Q: The target is UPF0342 protein Cdeb_01565 from Caldibacillus debilis: MPEDMYEVASQLGKAIRESEEFAALKEKYDELLKDDIARKIFDDFRVLQMRLQEKQMMGQPVSDAELMDAQKLALQVQQNEKILSLIEAEQRMGTVMNEINEIFMKPLAELYKILE

The starting binder is a nanobody: QVQLVESGGGLVQAGGSLRLSCAASERTSSIYSMGWFRQAPGKEREFVAAIVLSGGSTDYADSVKGRFTISRDNNKNTISLQMNSLKPEDTAVYYCAALGIGGLGLFGYYKLHWGQGTQVTVSS

The predicted pose of the binder on its target:
Amino acid sequence: MPEDMYEVASQLGKAIRESEEFAALKEKYDELLKDDIARKIFDDFRVLQMRLQEKQMMGQPVSDAELMDAQKLALQVQQNEKILSLIEAEQRMGTVMNEINEIFMKPLAELYKILE
Amino acid sequence: QVQLVESGGGLVQAGGSLRLSCAASERTSSIYSMGWFRQAPGKEREFVAAIVLSGGSTDYADSVKGRFTISRDNNKNTISLQMNSLKPEDTAVYYCAALGIGGLGLFGYYKLHWGQGTQVTVSS
């Protein structure tokens, strides 16, 4: 019986959970959760980011005030060591996820010649 | 991968003026706003002025209102800061900043991209 695509995807999820990148991400996130100040800044940043992304996806304009708020929160994020450490771990995990995505999208990309 | 190049810093006497300029590269990044921040020795970097590129709205720190003017030059990825009535307390490294997207996919986020900074020194 050929490998079930859904079973292979489940095995991939286990591999991700066991990866060094995931362990580092979890460690930095757990450290963040212990710091109420950093956690509040990060939560505010993520809420605003999600709201702005939702507006852009729906074709709604982002107001000038919202962009000024995003700028101020971005400065606070970039001045916080624990938040920066978490973001760096997220970037390493993101690189891994992008590489995995390219592997499994390759058959479709080759069929349509859209990933050059 | 926004690259920012500042110019226009220098030494000036109190009451004088300087004009800073900053150009952003036109790479694949979207830029939503640009602005200026400054950092004096031993202090945290602080907001000075910003302009939203789409709507053109501006904002200023209270300490510089009425003295500094941020504008977008003829290229929408180039900004200037006209600094008038300069005071010794304005002495700092001035950084151009651009608000864009950092990170990848699920971990994308609004990020300030920084220039290398230009020194402004105001003598008494």
């Amino acid at each position: 019986m050929p490998e079930d695509m859904y079973e292979v995807a489940s095995q991939l999820g286990k591999a991700i959970r066991e990866s060094e990148e995931f362990a580092a991400l979890k460690e930095k996130y757990d450290e963040l959760l212990k710091d109420d100040i950093a956690r509040k800044i990060f939560d505010d940043f993520r809420v605003l980011q999600m709201r702005l992304q939702e507006k852009q996806m729906m074709g709604q304009p982002v107001s000038d005030a919202e962009l000024m708020d995003a700028q101020k929160l971005a400065l606070q994020v970039q001045q916080n060591e624990k938040i920066l450490s978490l973001i760096e771990a997220e970037q390493r995990m993101g690189t891994v996820m992008n590489e995995i995505n390219e592997i499994f999208m390759k058959p479709l990309a080759e069929l349509y010649k859209i990933l050059e | 991968q926004v690259q920012l190049v500042e110019s226009g810093g220098g030494l000036v006497q109190a009451g004088g003026s300087l004009r800073l300029s900053c150009a952003a590269s036109e790479r694949t990044s979207s830029i939503y706003s640009m602005g200026w921040f400054r950092q004096a020795p031993g202090k945290e970097r602080e907001f000075v002025a910003a302009i939203v590129l789409s709507g053109g709205s501006t904002d200023y720190a209270d300490s510089v209102k009425g003295r500094f003017t941020i504008s977008r030059d003829n290229n929408k990825n180039t900004i200037s800061l006209q600094m008038n009535s300069l005071k010794p307390e304005d002495t700092a490294v001035y950084y151009c900043a651009a608000l864009g997207i950092g990170g990848l996919g699920l971990f994308g986020y609004y990020k300030l991209h920084w220039g290398q900074g230009t020194q402004v020194t105001v003598s008494s």

A: All structures and binding effects here are predicted, not measured.

Q: With residues numbered sequentially along each chain, what does I51→L do in the binder's CDR2?

A: I51 only grazes the target's M68. Predicted binding is essentially unchanged, so the starting design remains the incumbent. Leucine grazes the same methionine, which suggests that rearranging this side chain matters little to the interface.

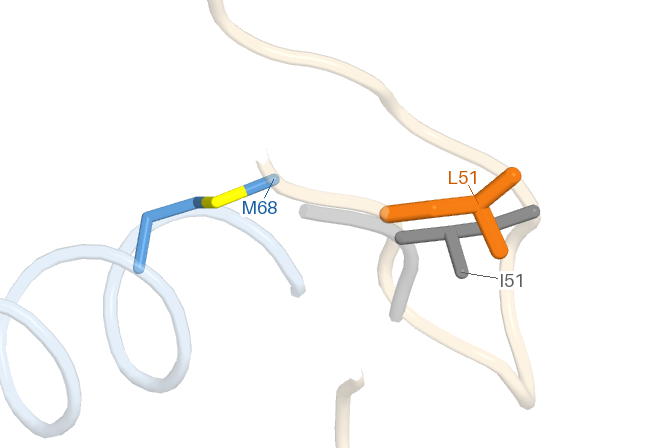
I51→L is shown beside target M68, with the old side chain gray, the new one orange and the target residue blue. Here and below, any dashes link polar atoms that lie close in one sampled model; the text goes by what most predictions agree on, which may be fewer bonds.

Q: What about L112→M in CDR3?

A: L112 rests against target Q71, A74 and L75 and has a backbone hydrogen bond to Q78. The mutant ranks far worse and cannot be placed reliably on the target. Methionine is also hydrophobic, but its longer, more flexible chain may fit this helical surface less well.

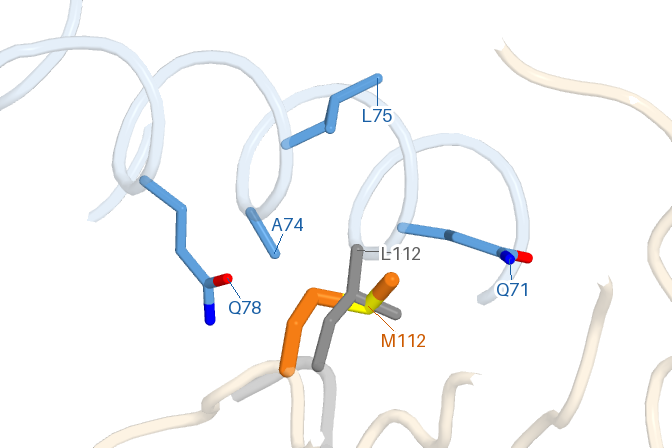
L112→M is shown with target Q71, A74, L75 and Q78.

Q: How do S54→R and G55→D fare together?

A: Both original CDR2 residues lightly brush target D64. The pair is strongly disfavored by the calculation, and no dependable binding position emerges. New charges or the loss of glycine's flexibility could disturb the loop, but the two effects cannot be separated.

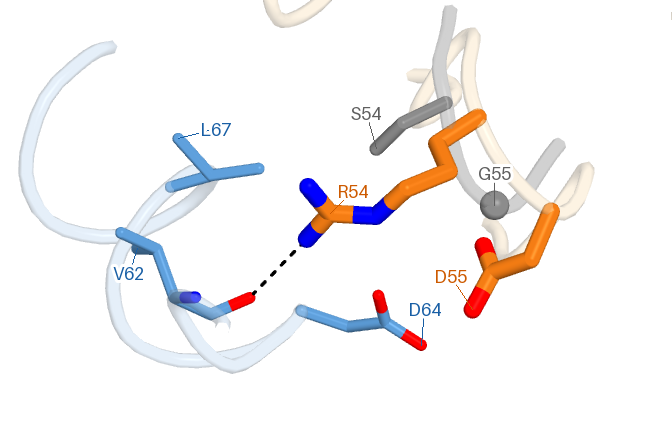
S54→R and G55→D are shown near target V62, D64 and L67.

Q: What happens with L99→A in CDR3?

A: L99 lies against target A70 and Q71. The mutation is predicted to diminish binding greatly, leaving the binder's placement uncertain. Alanine's single methyl group is probably too short to fill the space leucine occupies.

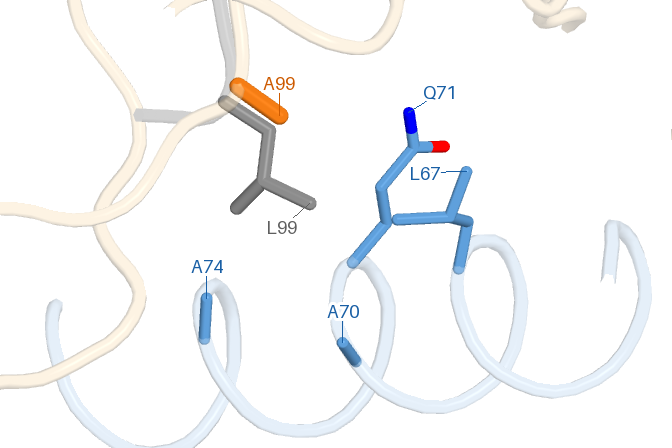
L99→A is shown with target L67, A70, Q71 and A74.

Q: And F107→G with Y109→E, further along that loop?

A: F107 contacts target E90, M93 and G94, with a backbone hydrogen bond to Q91, while Y109 lies on target F45 and I87. Predicted binding is reduced, and the new contacts are unresolved. Removing both aromatic rings likely costs packing, and glutamate brings a charge toward a hydrophobic patch.

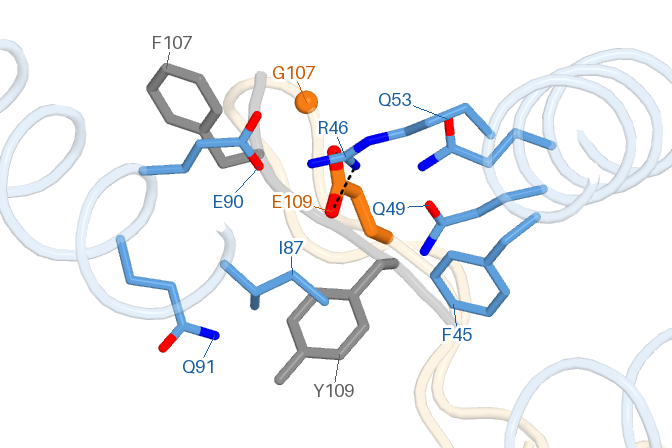
F107→G and Y109→E are shown with target residues including F45, I87, E90 and Q91.

Q: What does G100→Q do in CDR3?

A: G100 has no persistent contact with the target. The mutant ranks better and becomes the incumbent. Glutamine has no persistent contact either, but binder R45, L99 and I101 gain packing against target L75, L67 and L52, respectively. Binder F37 loses target Q71, binder V52 loses target M68, and binder R45 loses its backbone hydrogen bond to target Q79. The benefit may be indirect, since replacing glycine restricts the shapes a loop can adopt.

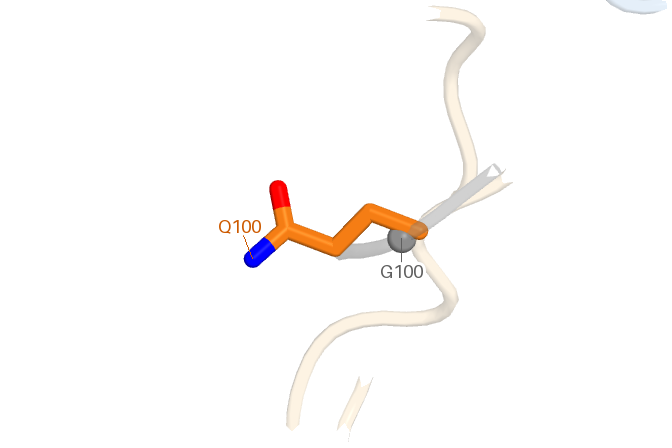
G100→Q is shown with no target residue near enough to draw.

Q: On that background, what about V52→N with Y109→S?

A: V52 in CDR2 touches target L67. Y109 now contacts target F45, Q49, I87, E90 and Q91, and hydrogen bonds to E90. The pair is predicted to destabilize the complex severely, with no reliable arrangement found. Losing the broad tyrosine surface is a plausible cause, though the polar asparagine may contribute.

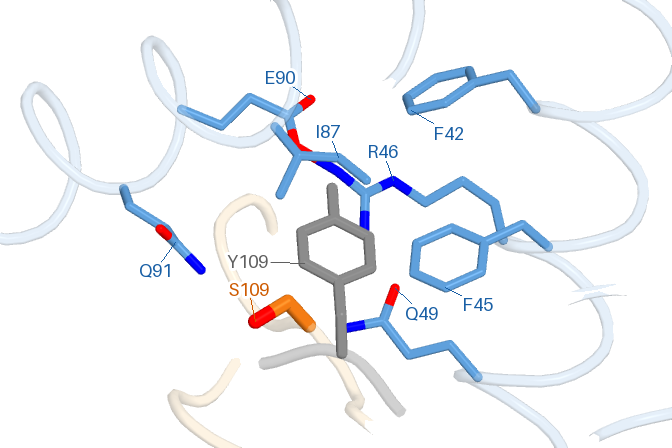
Y109→S is shown with target residues including F45, Q49, I87 and E90.

Q: How does L99→I compare with the incumbent?

A: L99 now sits against target L67, A70 and Q71. This mutant ranks far worse, and its position on the target is unsettled. Isoleucine is the same size but branches nearer the backbone. Together with the alanine result, this suggests the site needs leucine's shape as well as its bulk.

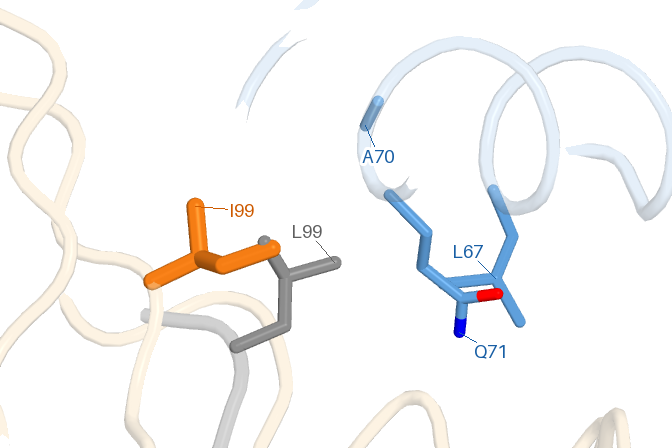
L99→I is shown with target L67, A70 and Q71.

Q: What about L104→V in CDR3?

A: In the incumbent, L104 leans on target Q53, Q56 and M57. Predicted binding is about the same, so leucine stays. Valine only skims target Q53 and N98, suggesting that close packing by this side chain is dispensable.

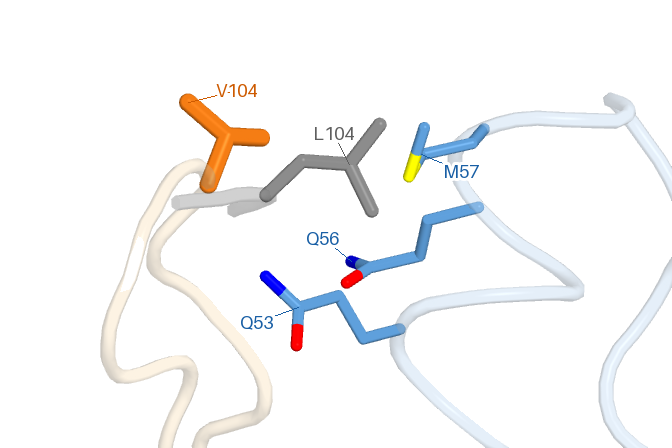
L104→V is shown with target Q53, Q56 and M57.

Q: What follows from combining G105→R and Y109→D?

A: G105 makes a backbone hydrogen bond to target Q53, and Y109 spans the target patch around F45, I87 and E90. The calculation strongly disfavors the pair and yields no trustworthy placement. Aspartate gives up the ring and may repel target E90, although the arginine could also be responsible.

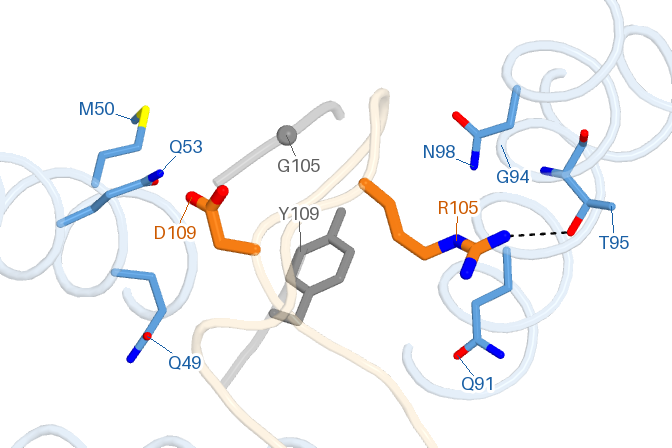
G105→R and Y109→D are shown with target residues including Q49, Q53 and Q91.

Q: And G105→R alone?

A: This replaces the glycine bonded to target Q53 while keeping binder Y109. Predicted binding is sharply reduced, again without a dependable structure, so arginine alone is enough to do harm. The loop may need glycine's backbone freedom here, or lack room for a long, charged side chain.

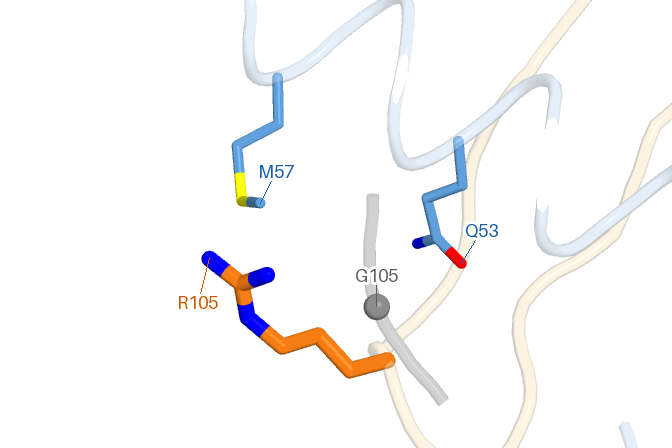
G105→R is shown with target Q53 and M57.

Q: What do Y32→G in CDR1 and K111→L in CDR3 do together?

A: Y32 rests on target L67, while K111 only brushes target A74 and Q78. The pair is predicted to boost binding, and both join Q100 in the incumbent. G32 hardly reaches target L67, but L111 settles against target F45 and Q78. The contacts that binder F37, R45 and V52 lost earlier return. In exchange, binder I101 leaves target L52, and binder G108 and Y110 lose hydrogen bonds to target Q49 and F45, respectively. Leucine plausibly suits the F45 ring better than charged lysine does, but neither mutation can be credited alone.

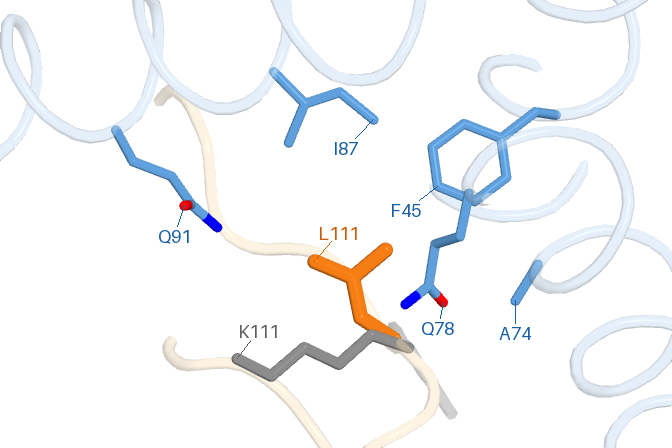
K111→L is shown with target F45, A74, Q78, I87 and Q91.

Q: How about L104→V with L112→D?

A: L104 now touches target M57, and L112 covers target Q71, A74 and L75. The mutant ranks worse. V104 keeps its contact, and binder Y110 gains target Q56. D112 retains the backbone bond to target Q78 but trades leucine's packing for a hydrogen bond to target Q71. Since L104→V is neutral on an earlier background, that lost packing is the likelier cause.

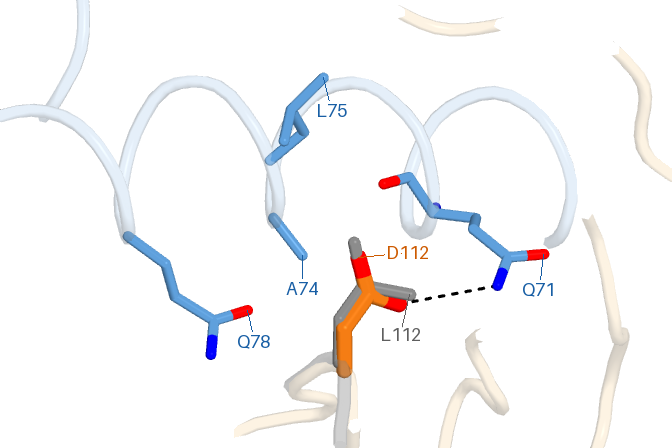
L112→D is shown with target Q71, A74, L75 and Q78.

Q: What does V52→P do in CDR2?

A: V52 nestles against target D64, L67 and M68. Proline is predicted to destabilize the complex. It keeps only L67 of those partners. Binder A50 also loses target M68, and binder S33 and S57 lose hydrogen bonds to target Q71 and D64, respectively. New contacts form from binder F47 to target Q71 and from binder I101 to target V62 and L67. Proline's rigid backbone may shift how the binder sits on this helix.

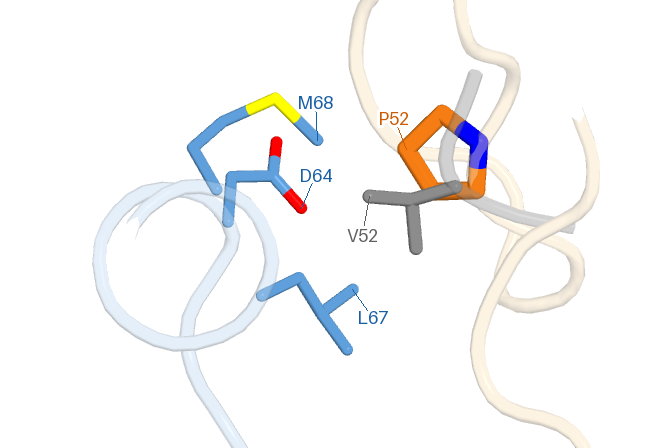
V52→P is shown with target D64, L67 and M68.

Q: And L112→V?

A: L112 still lies across target Q71, A74 and L75. Predicted binding is greatly reduced, and the contacts cannot be assigned with confidence. Valine may be too short to span the patch. Methionine, aspartate and valine all point to a preference for leucine's shape, though the contacts do not explain why the aspartate mutant suffers less.

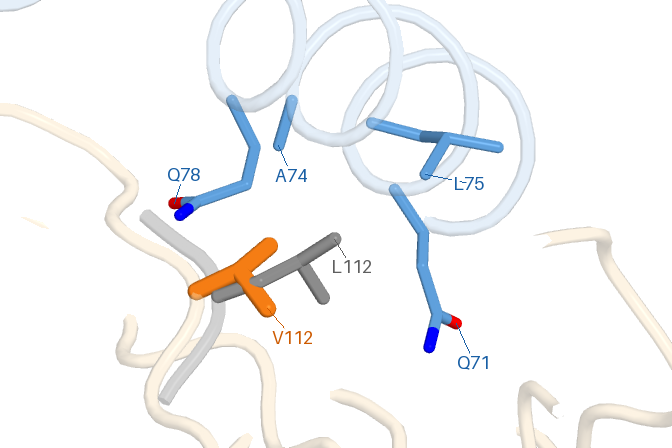
L112→V is shown with target Q71, A74, L75 and Q78.

Q: What happens with G102→K in CDR3?

A: G102 makes only glancing contact with target Q56. The mutation is disfavored by the calculation. Lysine finds no lasting partner. Binder Y110 gains contacts with target F45 and L48 but loses its backbone bond to Q49, while binder G108 loses its bond to target Q53 and binder Y109 its packing on target E90. The cost seems to come from rearranging the loop.

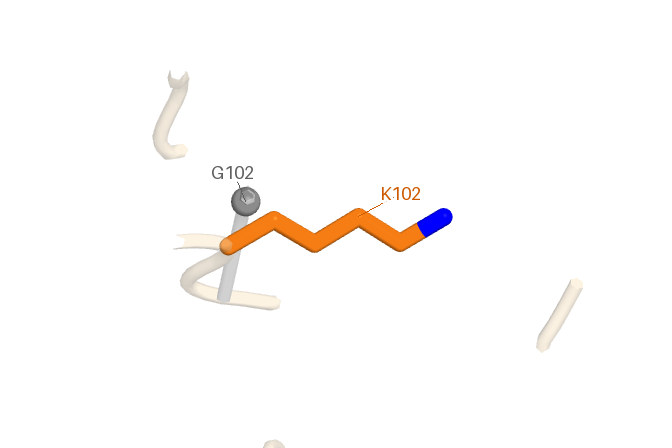
G102→K is shown with no target residue close enough to include.

Q: What about G32→T in CDR1?

A: G32 scarcely meets target L67. Threonine is predicted to diminish binding. It does pack against L67, and binder Y110 gains contacts with target F45, while binder G108 switches its backbone bond from target Q53 to Q49. However, binder F37 and Y109 lose packing on target Q71 and Q49, respectively. A local gain may thus come at the expense of the wider fit.

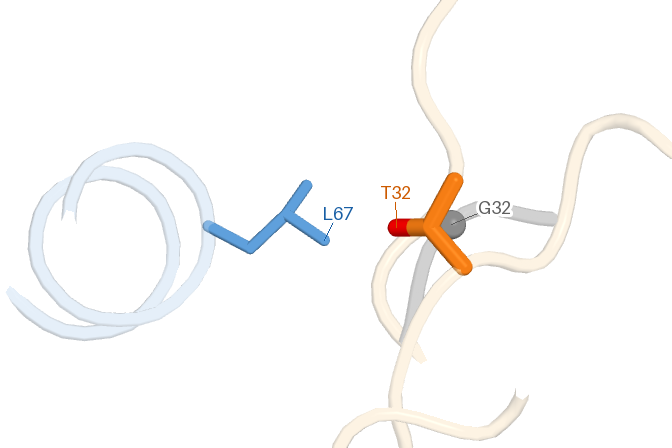
G32→T is shown beside target L67.

Q: How does I101→S fare in CDR3?

A: I101 just grazes target Q56. Predicted binding is greatly improved, making this mutant the incumbent. Serine also just grazes Q56, but binder G105 and F107 gain backbone hydrogen bonds to target Q53 and Q91, respectively, and binder L111 reaches target I87. Binder G108 loses its bond to target Q53. Replacing a little-used hydrophobic side chain with a small polar one may let the rest of the loop seat better.

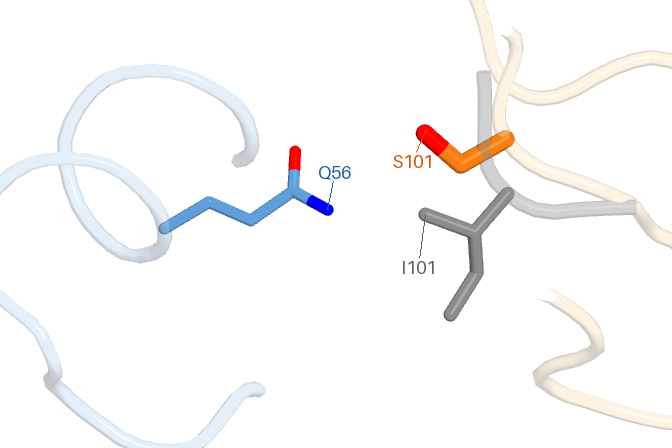
I101→S is shown beside target Q56.

Q: Which design ranks best overall?

A: The one carrying Y32→G, G100→Q, I101→S and K111→L. It ranks far better than the start, and its interface is predicted with confidence.

Its sequence is: QVQLVESGGGLVQAGGSLRLSCAASERTSSIGSMGWFRQAPGKEREFVAAIVLSGGSTDYADSVKGRFTISRDNNKNTISLQMNSLKPEDTAVYYCAALQSGGLGLFGYYLLHWGQGTQVTVSS

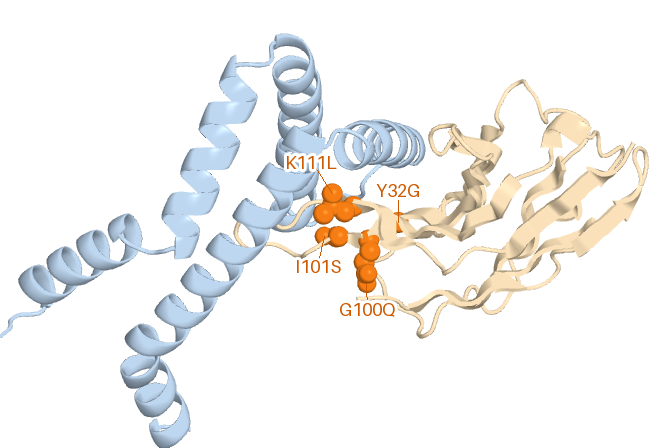
The whole final complex is shown with the target pale blue, the binder pale orange and side chains that differ from the start as orange spheres.

Q: What does this target want from a binder?

A: The predictions favor closely fitted hydrophobic side chains against its helices, mostly from CDR3. Leucine is preferred at binder position 99, against target L67, A70 and Q71, and at 112, against target A74 and L75. Binder Y109 and L111 share the patch around target F45, and binder F107 lies on target E90 and G94. Aromatic rings at 107 and 109 and leucine at 111 appear favored, though that evidence comes from paired mutations.

Outside CDR3, binder A50 and V52 cover target M68, and framework F37 and W114 meet target L75. Binder S33, S57 and R45 add hydrogen bonds to target Q71, D64 and Q79, respectively.

Residues with little side-chain contact matter too, probably through loop shape. In the binder, the predictions favor glutamine at 100, a small polar serine at 101, and glycine at 32, 102 and 105. They disfavor long, positively charged side chains at 102 and 105, proline at 52, and even conservative replacements for the leucines at 99 and 112.